Scientist: The target is a GNAT family N-acetyltransferase from Bacillales.

Target sequence: MTKSIGTWRVASKKDADTLVEWYRDFEVETGIDRCSTQAQATQQIMKFLDNKEVYVWEVDGAVVSCMKKSRPSKNGITVSFVFTPKAQRGKGYARTLVAEITNELLVEYDFVMLYTDLDNKTSNKIYRTIGYEQIANPVHLVFKKQ

Starting binder: SRAARQLSTAKLLQKKGQTNENIVEILEMIFPDDPKLMALLEEVKKAGYTPEAFQEFLEKLKKVAEEEAAAAQ

Colleague: Every structure, gain and loss discussed here is a computational estimate, not a measurement.

Scientist: What do K11Q and Q18F do to the binder?

Colleague: The variant outperforms the starting design in silico and becomes the template. In the binder's loop, Gln18 rested against target Phe143, whereas Phe18 lies against target Val142 and Lys144. An aromatic ring plausibly suits valine and lysine's hydrocarbon stem. Binder position 11 has no lasting contact either way, though its contribution can't be separated.

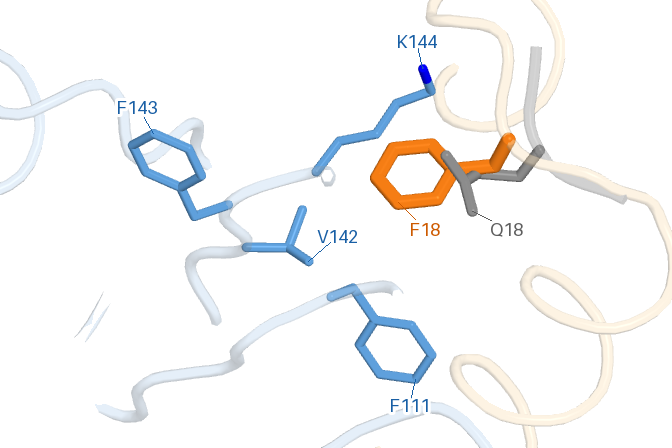
Q18F near target Phe111, Val142, Phe143 and Lys144, with the old side chain gray, the new one orange and target residues blue. These views use one predicted model apiece and draw its polar contacts as dashes; the text follows the consensus of the predictions, so the two can differ.

Scientist: And R5E with I30T?

Colleague: The predicted effect is positive, and both edits carry forward. In the binder's first helix, Arg5 only grazed target Asn137, while Glu5 hydrogen-bonds to its backbone. In the second helix, the smaller Thr30 keeps target His140 but gives up Met113, Ile135 and Ala136. The new bond may outweigh that lost packing.

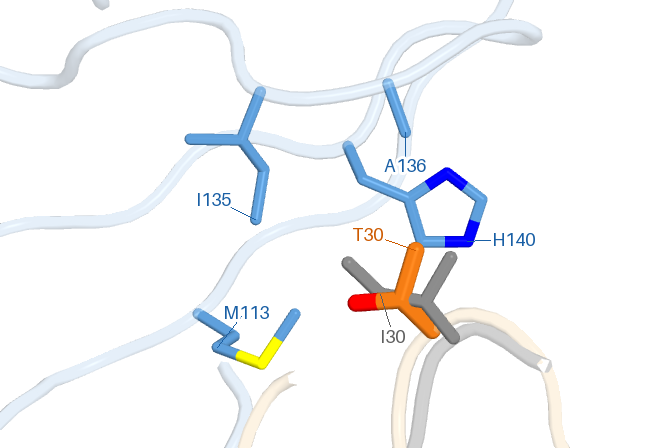
I30T beside target Met113, Ile135, Ala136 and His140.

Scientist: How about E5A, K16S and E25L?

Colleague: This variant underperforms the template badly in silico. Binder Ala5 loses the backbone bond, and Ser16 replaces a salt bridge to target Glu133 with a hydrogen bond. Leu25, in the second helix, cannot make glutamate's hydrogen bonds to target Ser73 and Asn75. Any of these polar losses could matter.

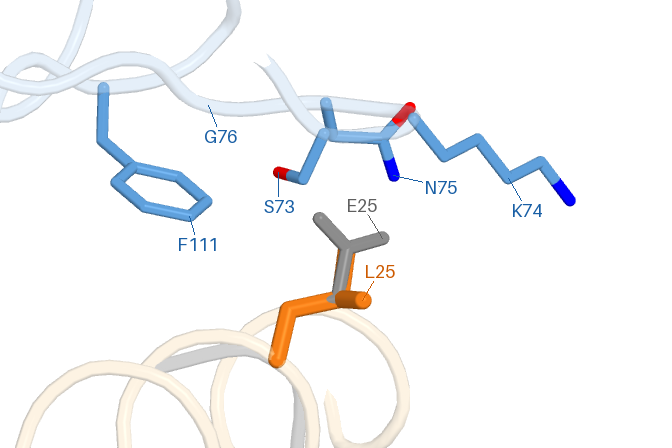
E25L near target Ser73, Asn75 and Phe111.

Scientist: What happens with T9M, N22H and I26V?

Colleague: The predicted effect is negative. Binder Met9 still touches target Ile135 but lacks threonine's hydroxyl, which bonded to that residue's backbone. Binder Glu5 also loses its bond. His22 and Val26 keep their predecessors' target partners and add others, so the lost backbone bonds are a plausible cause.

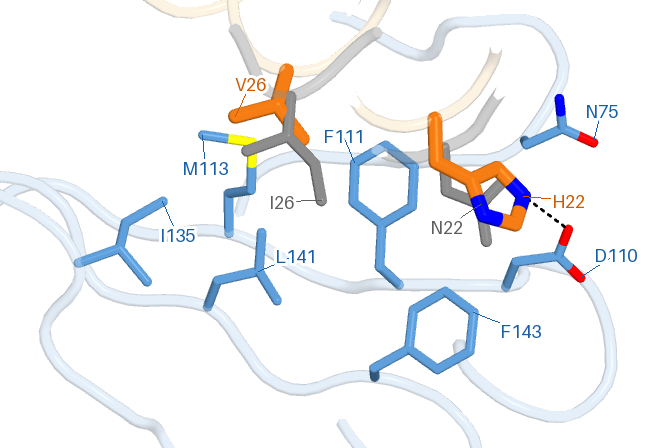
N22H and I26V among target Asn75, Asp110, Phe111, Met113 and Leu141.

Scientist: What about G17N, E21R and N22L?

Colleague: The variant underperforms severely in silico, with no reliable placement on the target, so its contacts are unknown. In the template, binder Glu21 forms a salt bridge with target Lys74, and Asn22 hydrogen-bonds to target Asp110. Arginine reverses the charge and leucine cannot make that bond, which may explain the result.

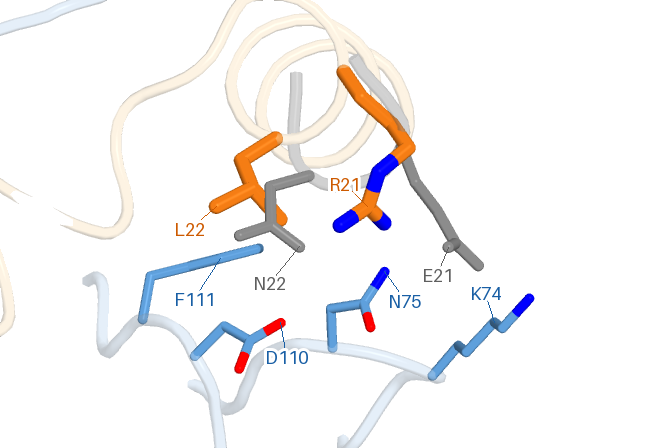
N22L and E21R with target Lys74, Asn75, Asp110 and Phe111.

Scientist: Suppose the edits are M29W, E52A and E56A?

Colleague: That outperforms the template in silico and takes its place. In the binder's second helix, Met29 touched target Phe111 and Met113. Trp29 spreads its broad ring over target Met113, Leu114, Tyr115 and His140, the likeliest source of the gain. Binder positions 52 and 56, in the fourth helix, stay off the interface, although removing their charges could contribute.

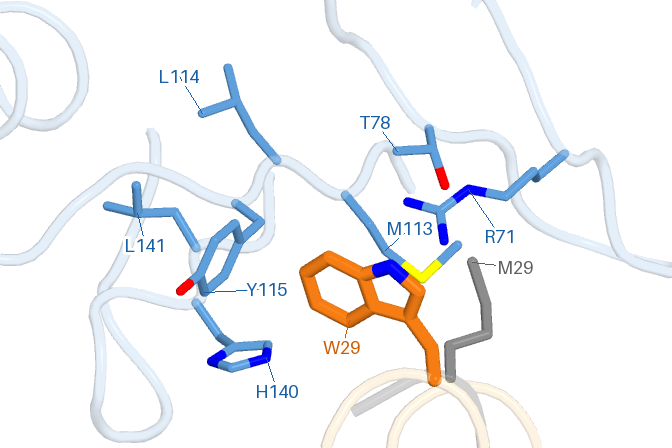
M29W against target Met113, Leu114, Tyr115 and His140.

Scientist: What comes of F18N with E25S?

Colleague: The predicted effect is strongly negative. Binder Phe18 covered target Phe111, Val142 and Lys144, while the small, polar Asn18 meets only Phe143. Ser25 seems too short to reproduce glutamate's hydrogen bonds and merely brushes target Ser73 and Phe111.

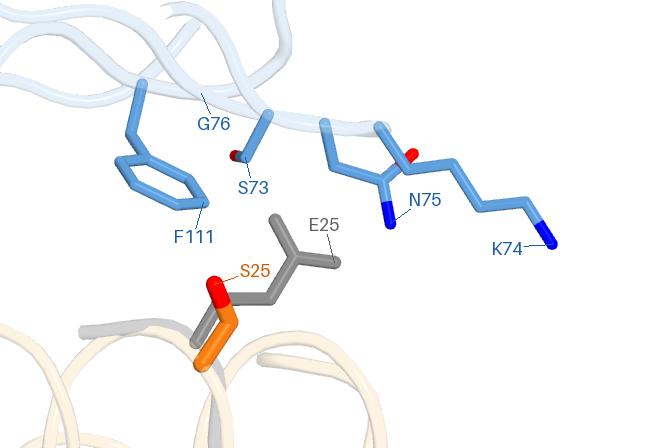
E25S near target Ser73, Asn75 and Phe111.

Scientist: And L13I, N22L and E25A?

Colleague: In silico, the variant underperforms by a wide margin, and the binder shifts position. Its Ile13 picks up target Phe143, but Leu22 and Ala25 forfeit the hydrogen bonds to target Asp110, Ser73 and Asn75. Nonpolar side chains appear to be poor substitutes along this polar patch.

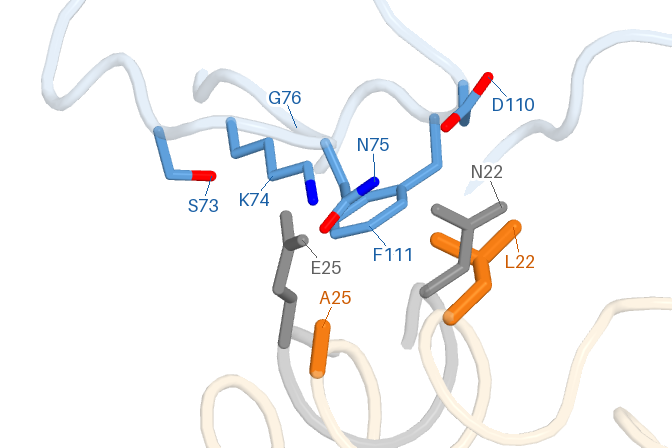
E25A and N22L facing target Ser73, Asn75, Asp110 and Phe111.

Scientist: How do T9F, N22H and T30N fare?

Colleague: Their predicted effect is large and negative. Binder His22 still bonds to target Asp110, and Asn30 adds a hydrogen bond to target His140. However, Phe9 cannot bond to the backbone of target Ile135, and binder Glu5 again lets go of Asn137. Those losses may contribute, but the contacts don't fully explain the size of the drop.

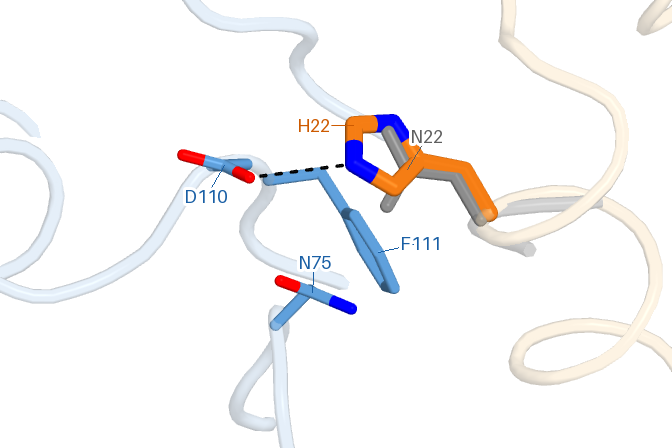
N22H beside target Asn75, Asp110 and Phe111.

Scientist: What about G17Q with F18E?

Colleague: It underperforms heavily in silico, and the binder sits differently on the target. Neither new loop residue holds a contact. A carboxylate is probably ill suited to the largely nonpolar surface that binder Phe18 covered, and replacing Gly17 may also restrict the loop's shape.

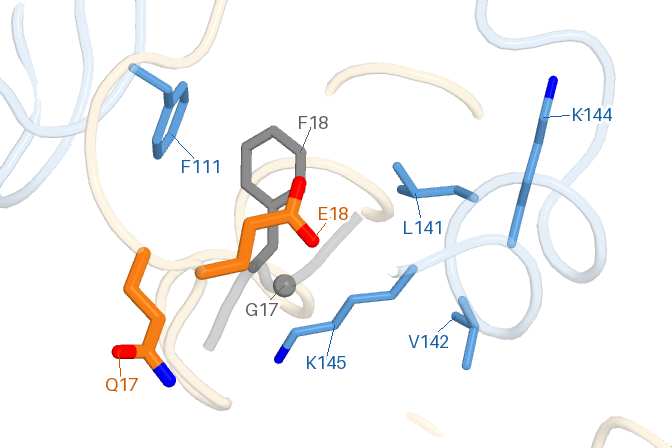
F18E and G17Q near target Phe111, Val142 and Lys144.

Scientist: N22D and I26V are chemically modest edits. What do they do?

Colleague: The predicted effect is sharply negative. Binder Asn22 donated a hydrogen bond to target Asp110. Asp22 bonds to target Asn75 instead and puts a negative charge beside Asp110, where repulsion is likely. Binder Val26 also swaps target Val142 for Met113, so charge may not be the only cause.

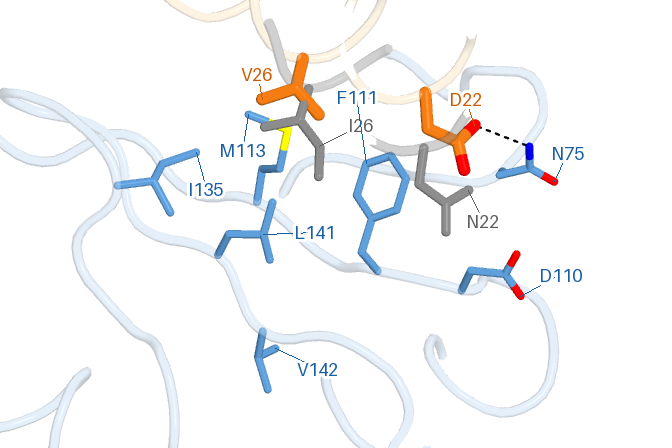
I26V and N22D among target Asn75, Asp110, Phe111, Met113 and Val142.

Scientist: And G17K with N22V?

Colleague: The pair underperforms greatly in silico. Binder Lys17 only skims target Lys144, as glycine did. Val22 touches target Asn75 and Phe111 but has no donor for Asp110, and binder Phe18 slips off Phe111. Both the missing bond and an altered loop could play a part.

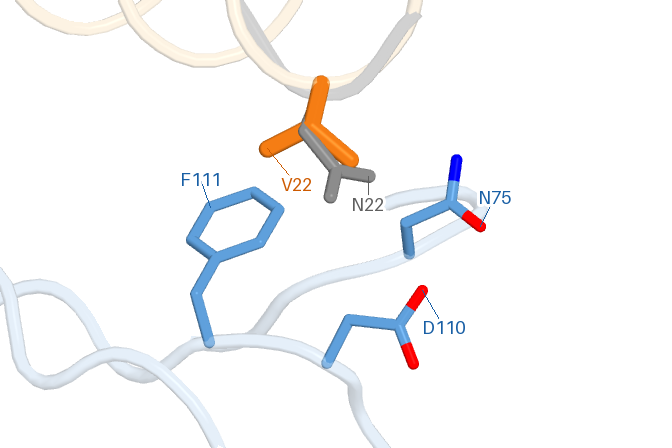
N22V near target Asn75, Asp110 and Phe111.

Scientist: What is the effect of K16R and E25M?

Colleague: Strongly negative, by prediction. Binder Arg16 preserves the salt bridge to target Glu133. Met25 still lies against target Asn75 and Phe111 but loses glutamate's hydrogen bonds, suggesting that length alone is insufficient. Binder Phe18 also moves off target Val142 and Lys144.

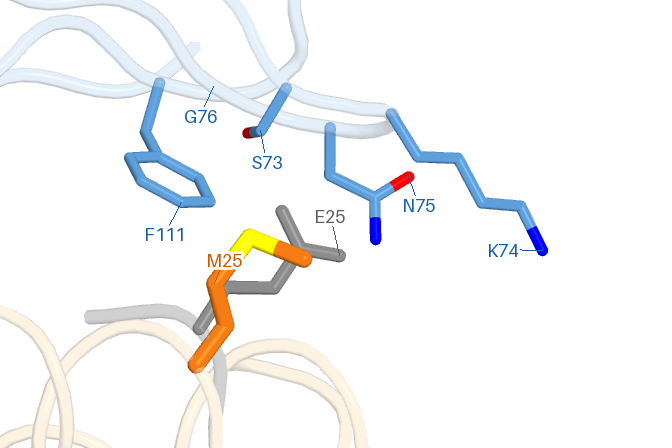
E25M beside target Ser73, Asn75 and Phe111.

Scientist: How does G17Q do alongside W29N?

Colleague: This variant underperforms substantially in silico, with the binder displaced. Its Asn29 keeps target Met113 and makes a backbone hydrogen bond with Tyr115, but loses tryptophan's reach to Leu114 and His140, probably through its smaller size. Binder Gln17 finds no partner, and Phe18 leaves its former patch.

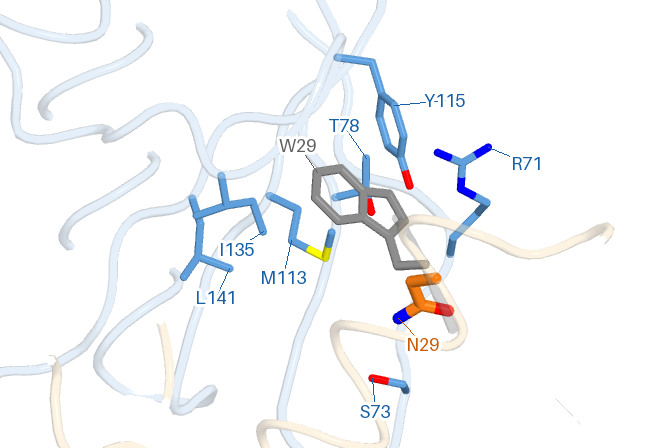
W29N near target Met113, Tyr115 and Leu141.

Scientist: What about E5H and E25V?

Colleague: The predicted effect is negative. Binder His5 retains the bond to the backbone of target Asn137, so that contact doesn't require glutamate. Val25 keeps only target Phe111, and binder Trp29 loses target Leu114, Tyr115 and His140. Again, the drop accompanies lost hydrogen bonds at binder position 25.

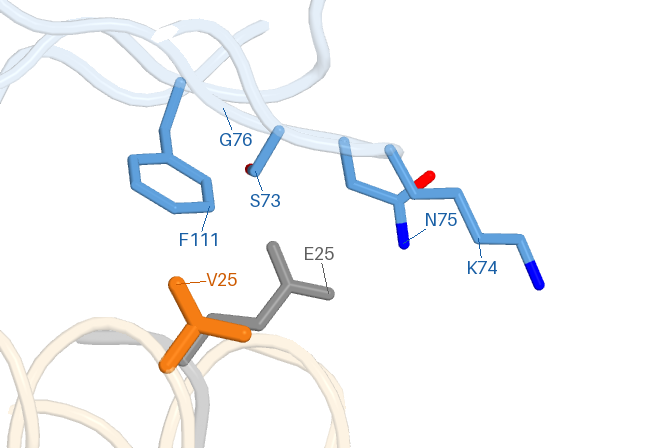
E25V near target Ser73, Asn75 and Phe111.

Scientist: And E5Y, T9I and T30Y?

Colleague: In silico, they underperform the template by far. Binder Tyr5 and Tyr30 both bond to the backbone of target Asn137, but Ile9 loses threonine's bond and packing with target Ile135. Binder Glu25, Ile26 and Trp29 also shed contacts, perhaps because the bulkier rings disturb the fit.

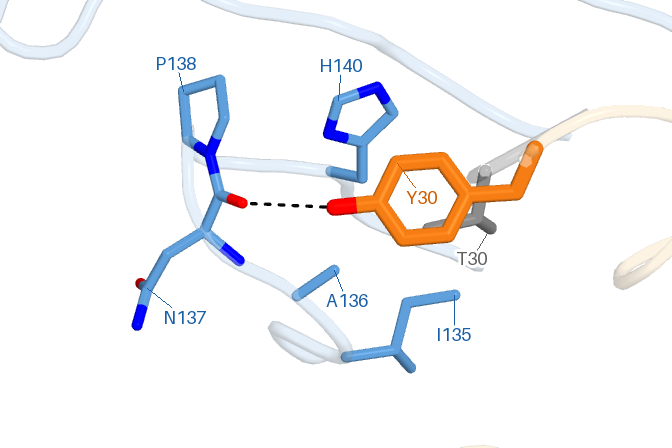
T30Y beside target Ala136, Asn137 and His140.

Scientist: Which design is best overall?

Colleague: The template carrying R5E, K11Q, Q18F, M29W, I30T, E52A and E56A. It far outperforms the start in silico, and its interface is predicted with confidence.

Its sequence is: SRAAEQLSTAQLLQKKGFTNENIVEILEWTFPDDPKLMALLEEVKKAGYTPAAFQAFLEKLKKVAEEEAAAAQ

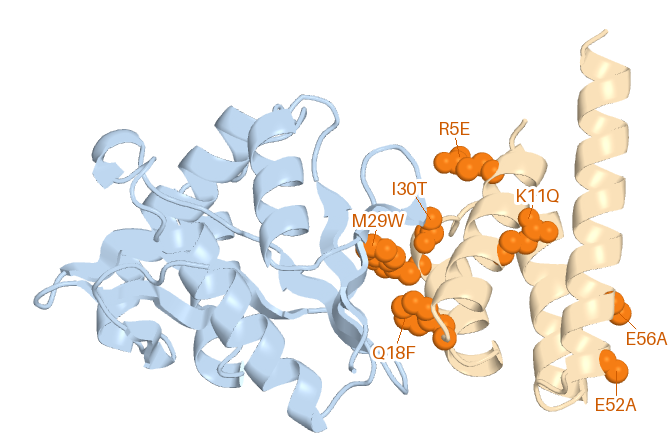
The final complex, with the target pale blue, the binder pale orange and side chains that differ from the start as orange spheres.

Scientist: What does this target want from a binder?

Colleague: The predictions favor aromatic packing combined with precise polar contacts, though the edits came in groups, so individual roles are inferred. Binder Phe18 covers target Phe111, Val142 and Lys144, and Trp29 spans target Met113, Leu114, Tyr115 and His140. Binder Leu12 and Ile26 add nonpolar packing, with a compact Thr30 beside target His140.

On the polar side, they favor binder Glu25 for target Ser73 and Asn75, and a neutral donor, Asn22, for target Asp110. Binder Thr9 and Glu5 engage the target backbone at Ile135 and Asn137, while binder Lys16 and Glu21 complement the charges of target Glu133 and Lys74.

They argue against nonpolar replacements at binder positions 9, 22 and 25, shortening Glu25, placing an acid beside target Asp110, and trading either aromatic for a smaller polar residue. Keeping binder Gly17 also looks prudent, since every variant that replaces it underperforms in silico.